Nanobody recognition of a bacterial cupin

The target, a bacterial cupin: MKIKNFWFQEDMVPVQLDPMMSRKVLAHSEHMMSVELTMKKGGVAKLHQHVHEQMTYIVEGVFEFEVNGIKKVVKAGDALYMEPNVIHGMRCIESGKLVDIFTPRRDDLL

The starting binder, a nanobody (VHH): DVQLVESGGGLVQAGGSLGLSCAASGTIFKKYNMGWYRQAPGKQREMVATSLVGGRAAYADSAKGRFTISRDNAKNTVYLQMNSLKPEDTAVYYCNYQPPDPYLPGDDYWGQGTQVTVSS

Structure prediction before any mutation:
């Protein structure tokens, strides 16, 4: 079995989710995955839940996250943790990017 | 193909109650989050309540404590019980079925809307 240690952006395929939002799977193993979300001002990731544990790092821009009914504004350098099955979502206040890390791997994105 | 039909709208006095329902006609092959949105004249459409696939619900602040969403998966039907209605609840209410996760591509389904008017 071949382990892939290096993942280059030119080999990654963006998926347009709606006019304001696209995602790109970055690196993954069988057990974990990183995903980059790019979002324009006014974009919305509607409230949802999943079994996957999630950490989020804000690369640039300004977002309002709602996690378990609590809304907070986050900006570049901030991070979030979402436990399994927590209801969460967010909206984009200033265009930007964030990186999500999921465990286990989000096979539904592959 | 899925077509959504809302019912239960109408005129009601302030402080009153109204129940909305939305049923899918046609064949449903996917699980959806099912919800209610509303749009008052001159305003943007806003979420009121969402029933997630797993059975949990989320509410807008304006709806908490007054409105209750429920669903019957066997009938592909979502309900909104609205209590303690206020004139500011006057709007067209739209049923919405959406993919369960925003990171999956896929279109929402929307109903035609039902008018709710709350008189003072």
């Amino acid at each position: 079995m071949k382990i892939k240690n290096f993942w280059f952006q030119e080999d990654m395929v963006p998926v347009q989710l709606d006019p304001m939002m696209s995602r790109k799977v970055l690196a993954h193993s069988e057990h974990m995955m990183s995903v980059e979300l790019t979002m324009k001002k006014g974009g919305v990731a509607k409230l949802h839940q999943h079994v996957h544990e999630q950490m989020t790092y804000i690369v640039e821009g300004v977002f309002e996250f709602e996690v378990n009914g609590i809304k907070k504004v986050v900006k570049a350098g901030d991070a979030l943790y979402m436990e399994p099955n927590v209801i969460h979502g967010m909206r984009c206040i200033e265009s930007g990017k964030l990186v999500d890390i999921f465990t286990p791997r989000r096979d539904d994105l592959l | 193909d899925v077509q959504l039909v809302e019912s239960g709208g109408g005129l009601v006095q302030a402080g009153g109650s109204l129940g909305l329902s939305c049923a899918a006609s046609g064949t449903i092959f996917k699980k959806y989050n099912m919800g209610w949105y509303r749009q008052a004249p001159g305003k943007q459409r806003e979420m009121v309540a969402t029933s997630l696939v797993g059975g949990r619900a989320a509410y807008a602040d304006s709806a908490k404590g007054r409105f209750t969403i429920s669903r019957d998966n066997a009938k592909n039907t979502v309900y909104l019980q609205m209590n303690s209605l206020k004139p500011e609840d006057t709007a067209v209410y739209y049923c919405n079925y959406q993919p369960p996760d925003p990171y999956l591509p896929g279109d929402d389904y929307w109903g035609q809307g039902t008018q709710v008017t709350v008189s003072s």

The site combined a largely nonpolar strand surface, including target Val35, Leu37 and Phe102 alongside the charged Arg23 and Asp100, with a loop running from Lys46 to His50. Target Ile87, Arg106 and the helical residues Asp108 and Leu109 also belonged to it. The starting binder met this site with two of its complementarity-determining loops, CDR2 and CDR3. Residues are numbered sequentially along each chain, without an antibody numbering scheme. All structures and effects on binding were computed, so they are plausible estimates rather than measurements.

1. For this binder, changing Arg56 to Ser in CDR2 and Asn96 to Glu in CDR3 was predicted to help binding greatly. Ser56 gave up the arginine's hydrogen bond to the backbone of target Asn85, but kept the contacts with Gln49 and Ile87 and added a hydrogen bond from its own backbone to Gln49. Glu96 formed a salt bridge with target Lys46, which the neutral asparagine had only grazed. The pose also shifted, bringing binder Ala58 against target Ile87 and binder Gln98 against Lys46. Neither change could be credited alone, and both were carried forward.

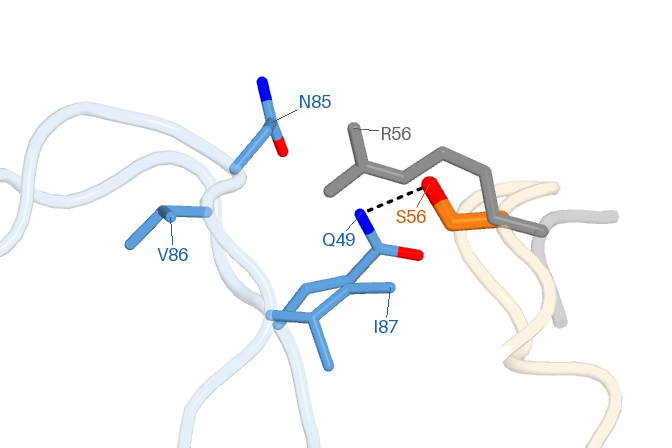
Binder Arg56 to Ser, with the old side chain in gray, the new one in orange, and target Gln49, Asn85, Val86 and Ile87 in blue. Here and below, any dashes link polar atoms that lie close in one sampled model; the text follows the consensus of the predictions, so the two can differ.

2. The Asp101 to Ser variant was compared with the best design so far, and its predicted binding was worse. This CDR3 aspartate had formed a salt bridge with target Arg106, whereas serine offered only a hydrogen bond. Binder Pro105 gained contact with target Val15, while binder Leu104 left target Asp108. Loss of the charge pair was the likely cost.

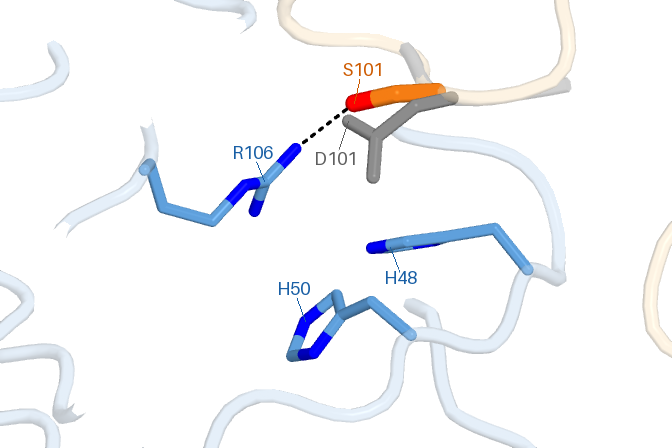
Binder Asp101 to Ser, with target His48, His50 and Arg106.

3. Asp101 to Asn gave a far worse binder in the prediction. The neutral amide hydrogen-bonded to target Arg106 and Asp108 in place of the salt bridge. Binder Leu104 moved from target Asp108 to Leu109, Pro105 met target Val15 and Leu17, and Ser56 lost its backbone bond to target Gln49. Since asparagine nearly matches aspartate in shape, charge again seemed to matter, although the contacts did not clearly explain why it fared worse than serine.

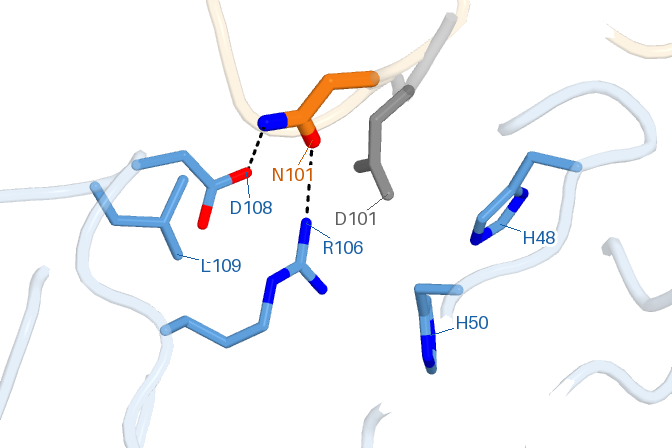
Binder Asp101 to Asn, with target His48, His50, Arg106, Asp108 and Leu109.

4. Changing Leu104 to Ala in CDR3 was predicted to hinder binding. Leucine had rested against target Asp108, whereas alanine merely brushed target Leu17. A methyl group was probably too short to preserve the packing against the helix.

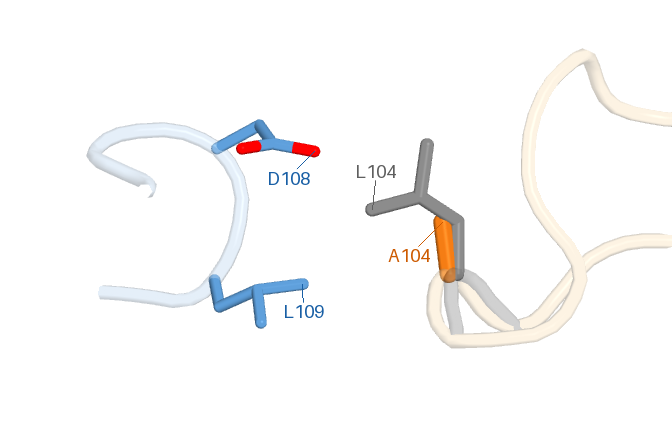
Binder Leu104 to Ala, with target Asp108 and Leu109.

5. Against the best design so far, the Leu52 to Arg variant was predicted to bind far worse. This CDR2 leucine had nestled against target His48, Gln49 and Ile87, and the variant could not be placed reliably on the target. A long, charged side chain presumably suited that spot less well than a compact nonpolar one.

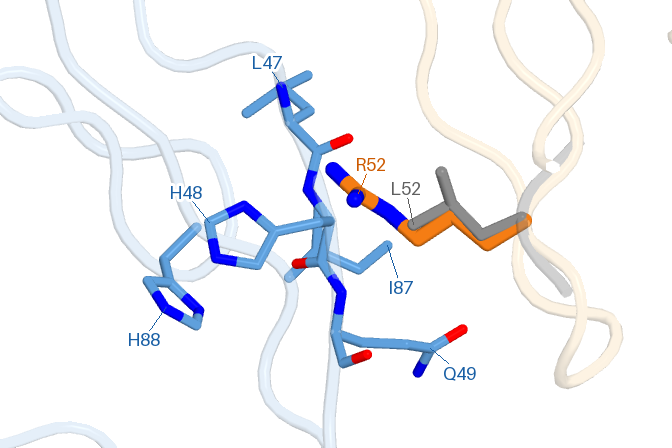
Binder Leu52 to Arg, laid onto the earlier design's pose, with target Leu47, His48, Gln49, Ile87 and His88.

6. Gly55 to Arg in CDR2, together with Asp101 to Ser, made a far worse predicted binder. Gly55 had lain at the fringe of target Gln49 and Asp101 had paired with target Arg106, but the variant had no dependable binding geometry. The serine had been less damaging alone, which suggested that the arginine added to the harm.

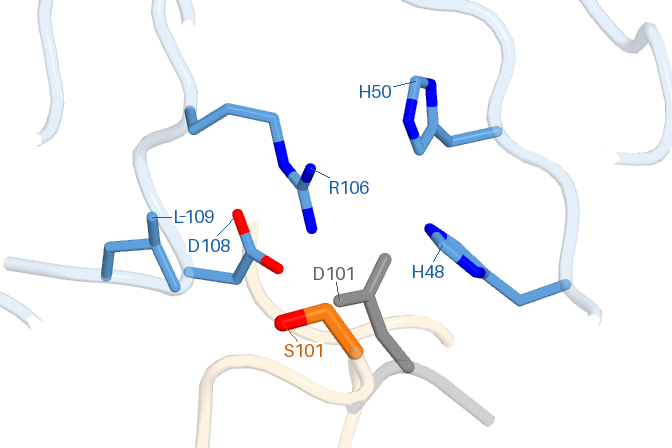
Binder Asp101 to Ser, with target His48, His50, Arg106, Asp108 and Leu109.

7. For this binder, Gly54 to Gln in CDR2 was expected to help binding. Glycine had scarcely reached target Gln49, whereas glutamine lay against it and hydrogen-bonded to its backbone. These contacts apparently outweighed the loss of the backbone bond from binder Ser56 to the same residue. The change was carried forward.

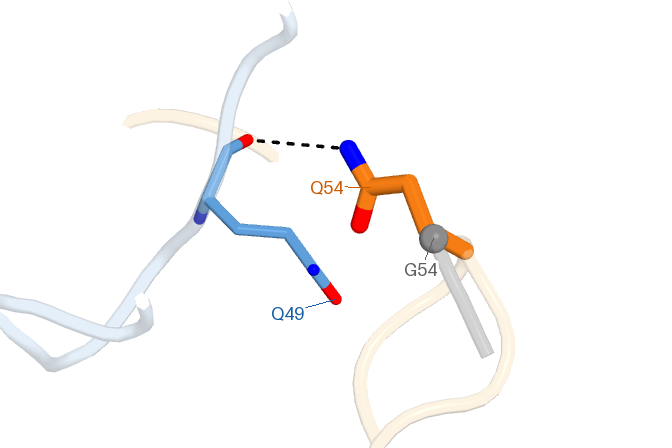
Binder Gly54 to Gln, with target Gln49.

8. The Phe29 to Ser variant was set against the best design so far, and its computed binding was about equivalent. Neither side chain at this CDR1 position made lasting contact with the target, which probably explained the tolerance. Phe29 was retained.

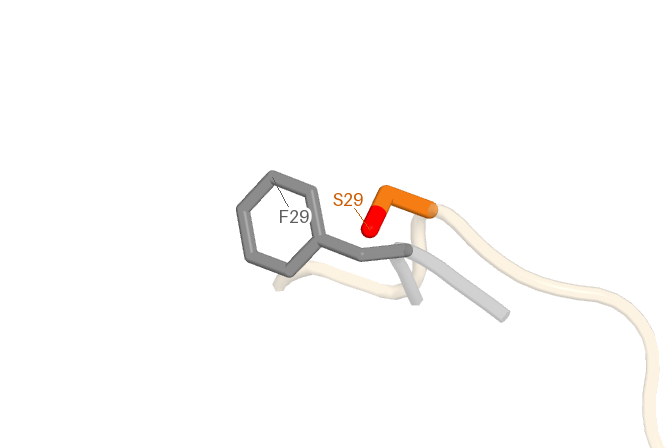
Binder Phe29 to Ser, with no target residue near enough to be drawn.

9. Tyr103 to Lys in CDR3 yielded a far worse binder, as modelled. Tyrosine had packed among target Val35, Leu37, Asp100, Phe102 and Leu109, hydrogen-bonding to Asp100 and, through its backbone, to Arg23. The variant's position on the target was uncertain. Although lysine could in principle pair with Asp100, its flexible chain was probably a poor substitute for a broad ring among nonpolar neighbours.

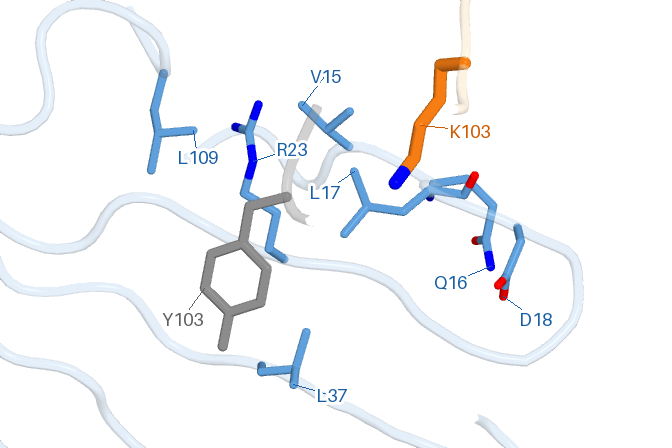
Binder Tyr103 to Lys, laid onto the earlier design's pose, with target residues including Leu17, Arg23, Leu37 and Leu109.

10. Changing Leu52 to Val and Tyr103 to Phe was predicted to hinder binding severely. Valine shortened the side chain that had reached target His48, Gln49 and Ile87, and phenylalanine lacked the hydroxyl suited to bonding with target Asp100. No trustworthy arrangement of the complex emerged, and the effects of these two conservative changes could not be separated.

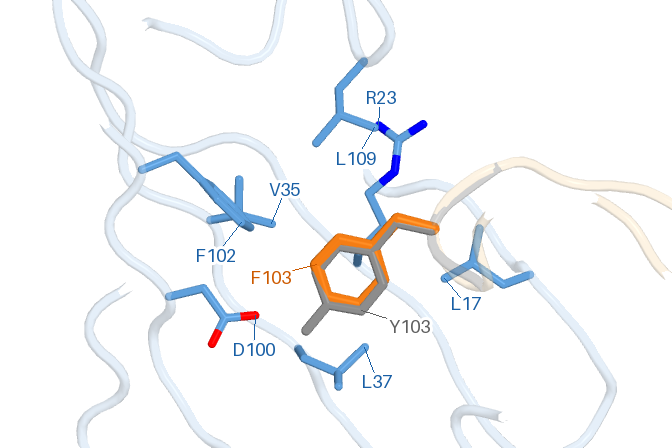
Binder Tyr103 to Phe, with target residues including Val35, Leu37, Asp100 and Phe102.

11. The Tyr103 to Asp variant was compared with the best design so far, and its modelled binding was far worse. Aspartate kept the backbone bond to target Arg23, touched Arg23 and Leu109, and gained a salt bridge with Arg106. However, it lost the packing against Val35, Leu37 and Phe102 and put a negative charge beside target Asp100. The new salt bridge apparently could not repay those costs.

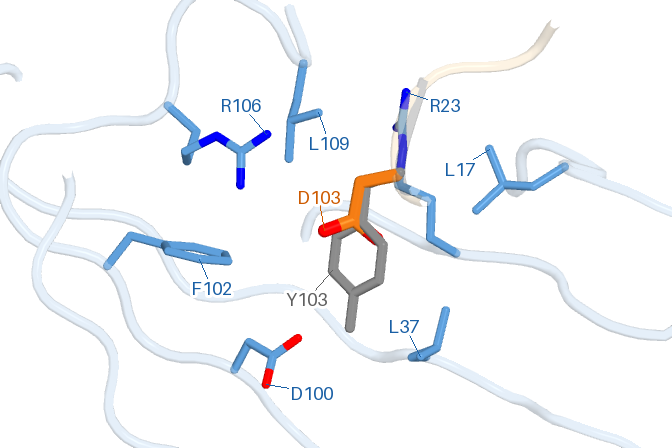
Binder Tyr103 to Asp, with target residues including Arg23, Asp100, Arg106 and Leu109.

12. Leu52 to His with Tyr103 to Arg gave a far worse binder by prediction. More polar side chains replaced both the leucine beside target Ile87 and the tyrosine on the target's strands, and the binder found no convincing placement. Lost nonpolar packing was a plausible cause, though neither change was tested alone.

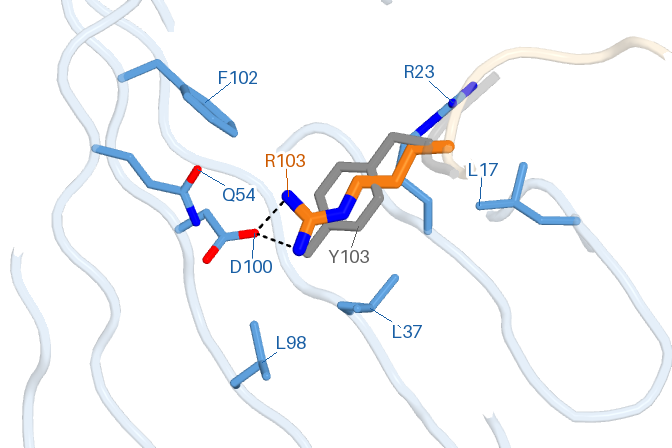
Binder Tyr103 to Arg, with the target's Leu17, Arg23, Leu37, Gln54, Leu98, Asp100 and Phe102.

13. For this binder, Pro102 to Lys in CDR3 was computed to hinder binding greatly. Proline had sat against target Ala45 and His48, while the variant's pose was too uncertain to assign contacts. The small, rigid ring may have both fitted that surface and shaped the loop between binder Asp101 and Tyr103.

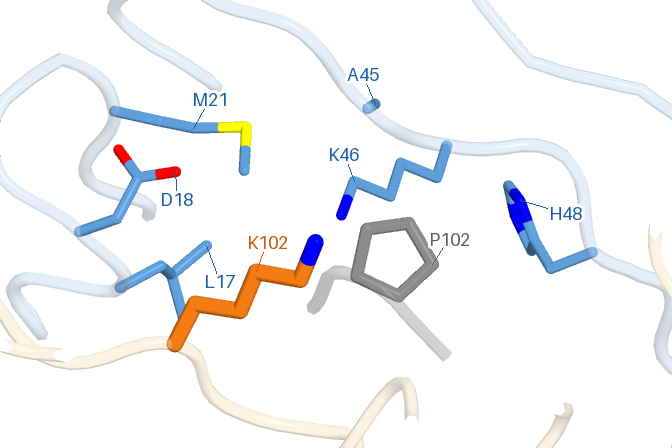
Binder Pro102 to Lys, laid onto the earlier design's pose, with target residues including Met21, Ala45, Lys46 and His48.

14. The variant combining Gln54 to Gly and Pro102 to Tyr was predicted to bind far worse than the best design so far. The return to glycine removed the glutamine's hold on target Gln49, although binder Ser56 regained its backbone bond there. Tyr102 kept contact with target Ala45 and His48 and also reached Met21. Undoing the gain of trial 7 probably contributed, and so might the loss of proline's rigidity, but their shares were unknown.

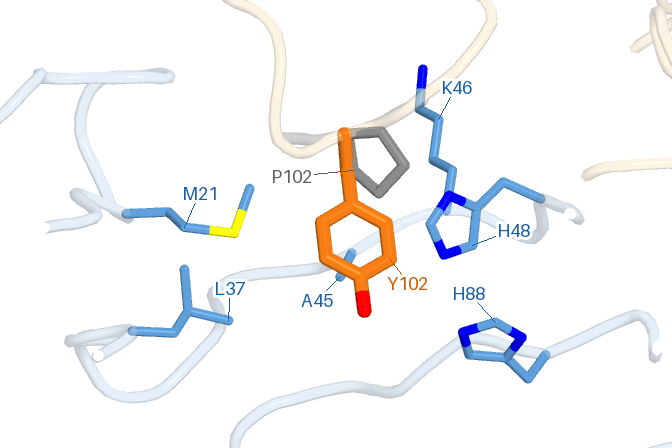
Binder Pro102 to Tyr, with target residues including Met21, Ala45 and His48.

15. Ala58 to Pro in CDR2 made essentially no difference to predicted binding. Proline preserved the contact with target Ile87 and added one with Leu47. The extra nonpolar contact brought no evident benefit, and Ala58 stayed.

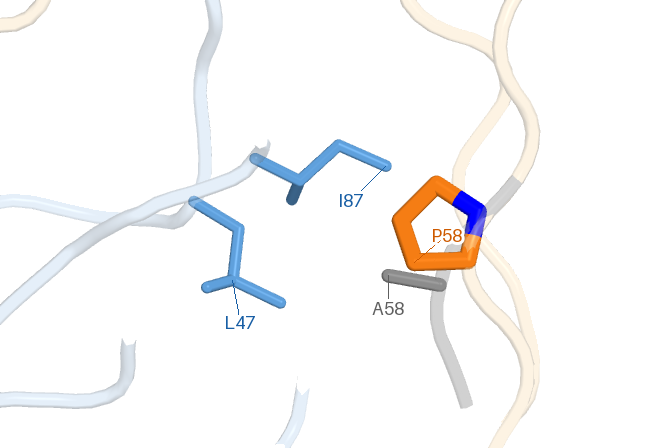
Binder Ala58 to Pro, with target Leu47 and Ile87.

16. Changing Gln98 to Gly in CDR3 was predicted to help binding. Glutamine had leaned on target Lys46, whereas glycine made no persistent contact, so the contacts did not explain the gain. Greater backbone freedom may have let the loop settle more comfortably. The change was carried forward.

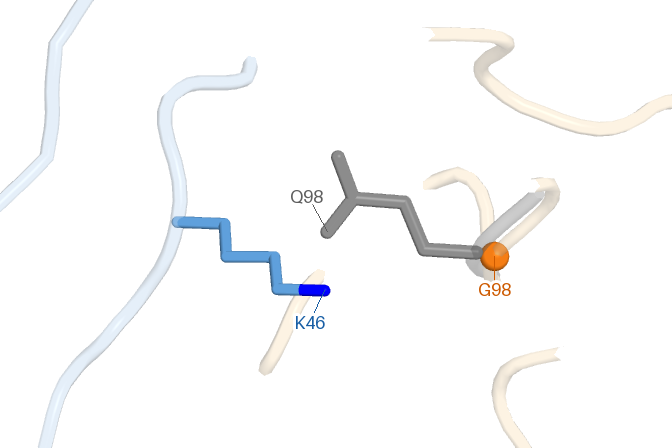
Binder Gln98 to Gly, with target Lys46.

17. The variant with Ser56 to Glu and Leu104 to Trp was weighed against the best design so far, and its expected binding was worse. Glu56 stayed against target Ile87 but lost the hydrogen bond to Gln49. Trp104 kept the packing against target Asp108 and added a hydrogen bond to it. Elsewhere, binder Pro105 met target Val15 and binder Asp101 left target His48. The lost bond to Gln49 may have mattered, but neither change was isolated.

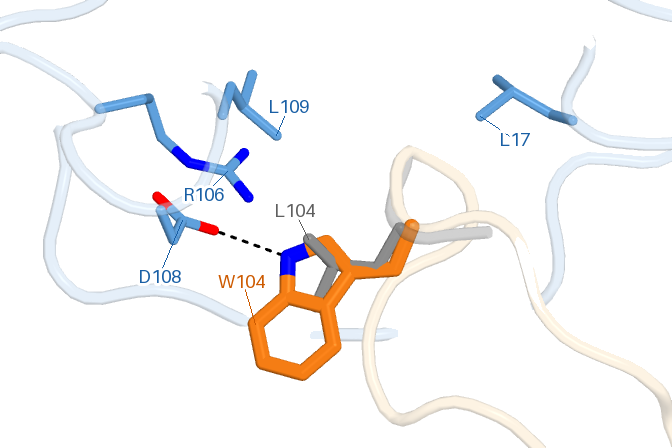
Binder Leu104 to Trp, with target Leu17, Arg106, Asp108 and Leu109.

18. Leu52 to Thr produced a far worse predicted binder. The shorter, more polar threonine sustained none of leucine's contacts with target His48, Gln49 and Ile87. Together with the arginine result, this suggested that the position needed both leucine's reach and its nonpolar character.

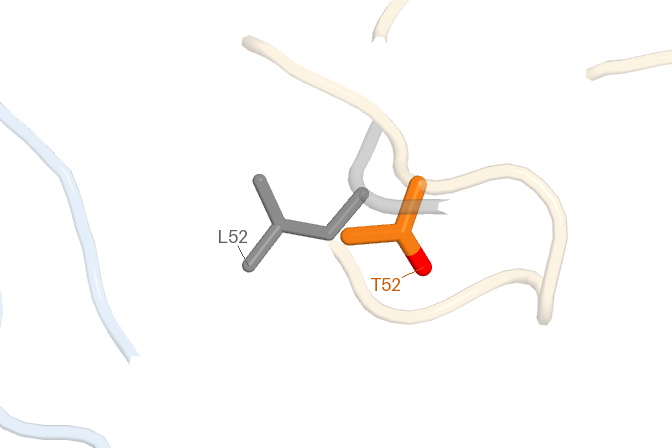
Binder Leu52 to Thr, with the old binder laid onto the new pose and no target residue near enough to be drawn.

19. For this binder, Gln54 to His was expected to hinder binding. Histidine still lay against target Gln49 but made no hydrogen bond to its backbone. Glycine had also lacked that bond, so it was the likely source of glutamine's advantage.

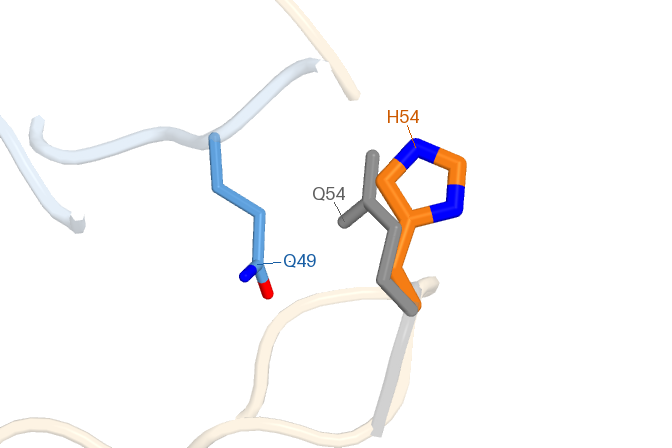
Binder Gln54 to His, with target Gln49.

The best design overall came from trial 16 and carried Gly54 to Gln, Arg56 to Ser, Asn96 to Glu and Gln98 to Gly. It was predicted to bind far better than the starting design, and its interface was modelled with confidence.

Its sequence: DVQLVESGGGLVQAGGSLGLSCAASGTIFKKYNMGWYRQAPGKQREMVATSLVQGSAAYADSAKGRFTISRDNAKNTVYLQMNSLKPEDTAVYYCEYGPPDPYLPGDDYWGQGTQVTVSS

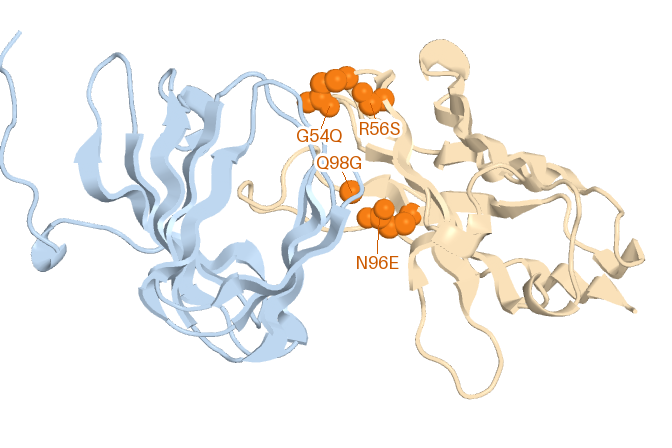
The whole final complex, with the target in pale blue, the binder in pale orange, and side chains that differ from the start as orange spheres.

Against this cupin, the predictions favored a CDR3 with a negative Asp101 facing target Arg106, a compact Pro102 against target Ala45 and His48, and an aromatic Tyr103 packed on the strands and hydrogen-bonded to target Asp100. Leucine was preferred to alanine at binder position 104, and glycine to glutamine at 98. Two binder carboxylates, Glu96 and the binder's own Asp108, paired with target Lys46, though neither was tested alone.

In CDR2, the predictions favored a nonpolar Leu52 against target His48, Gln49 and Ile87, with Gln54 and probably Ser56 supplying useful hydrogen bonds to Gln49. Binder positions 29 and 58 tolerated the one substitution tried at each. The changes to avoid, by these predictions, were neutralizing Asp101, putting a charge at 102 or 103, and replacing Leu52 with a polar or charged side chain.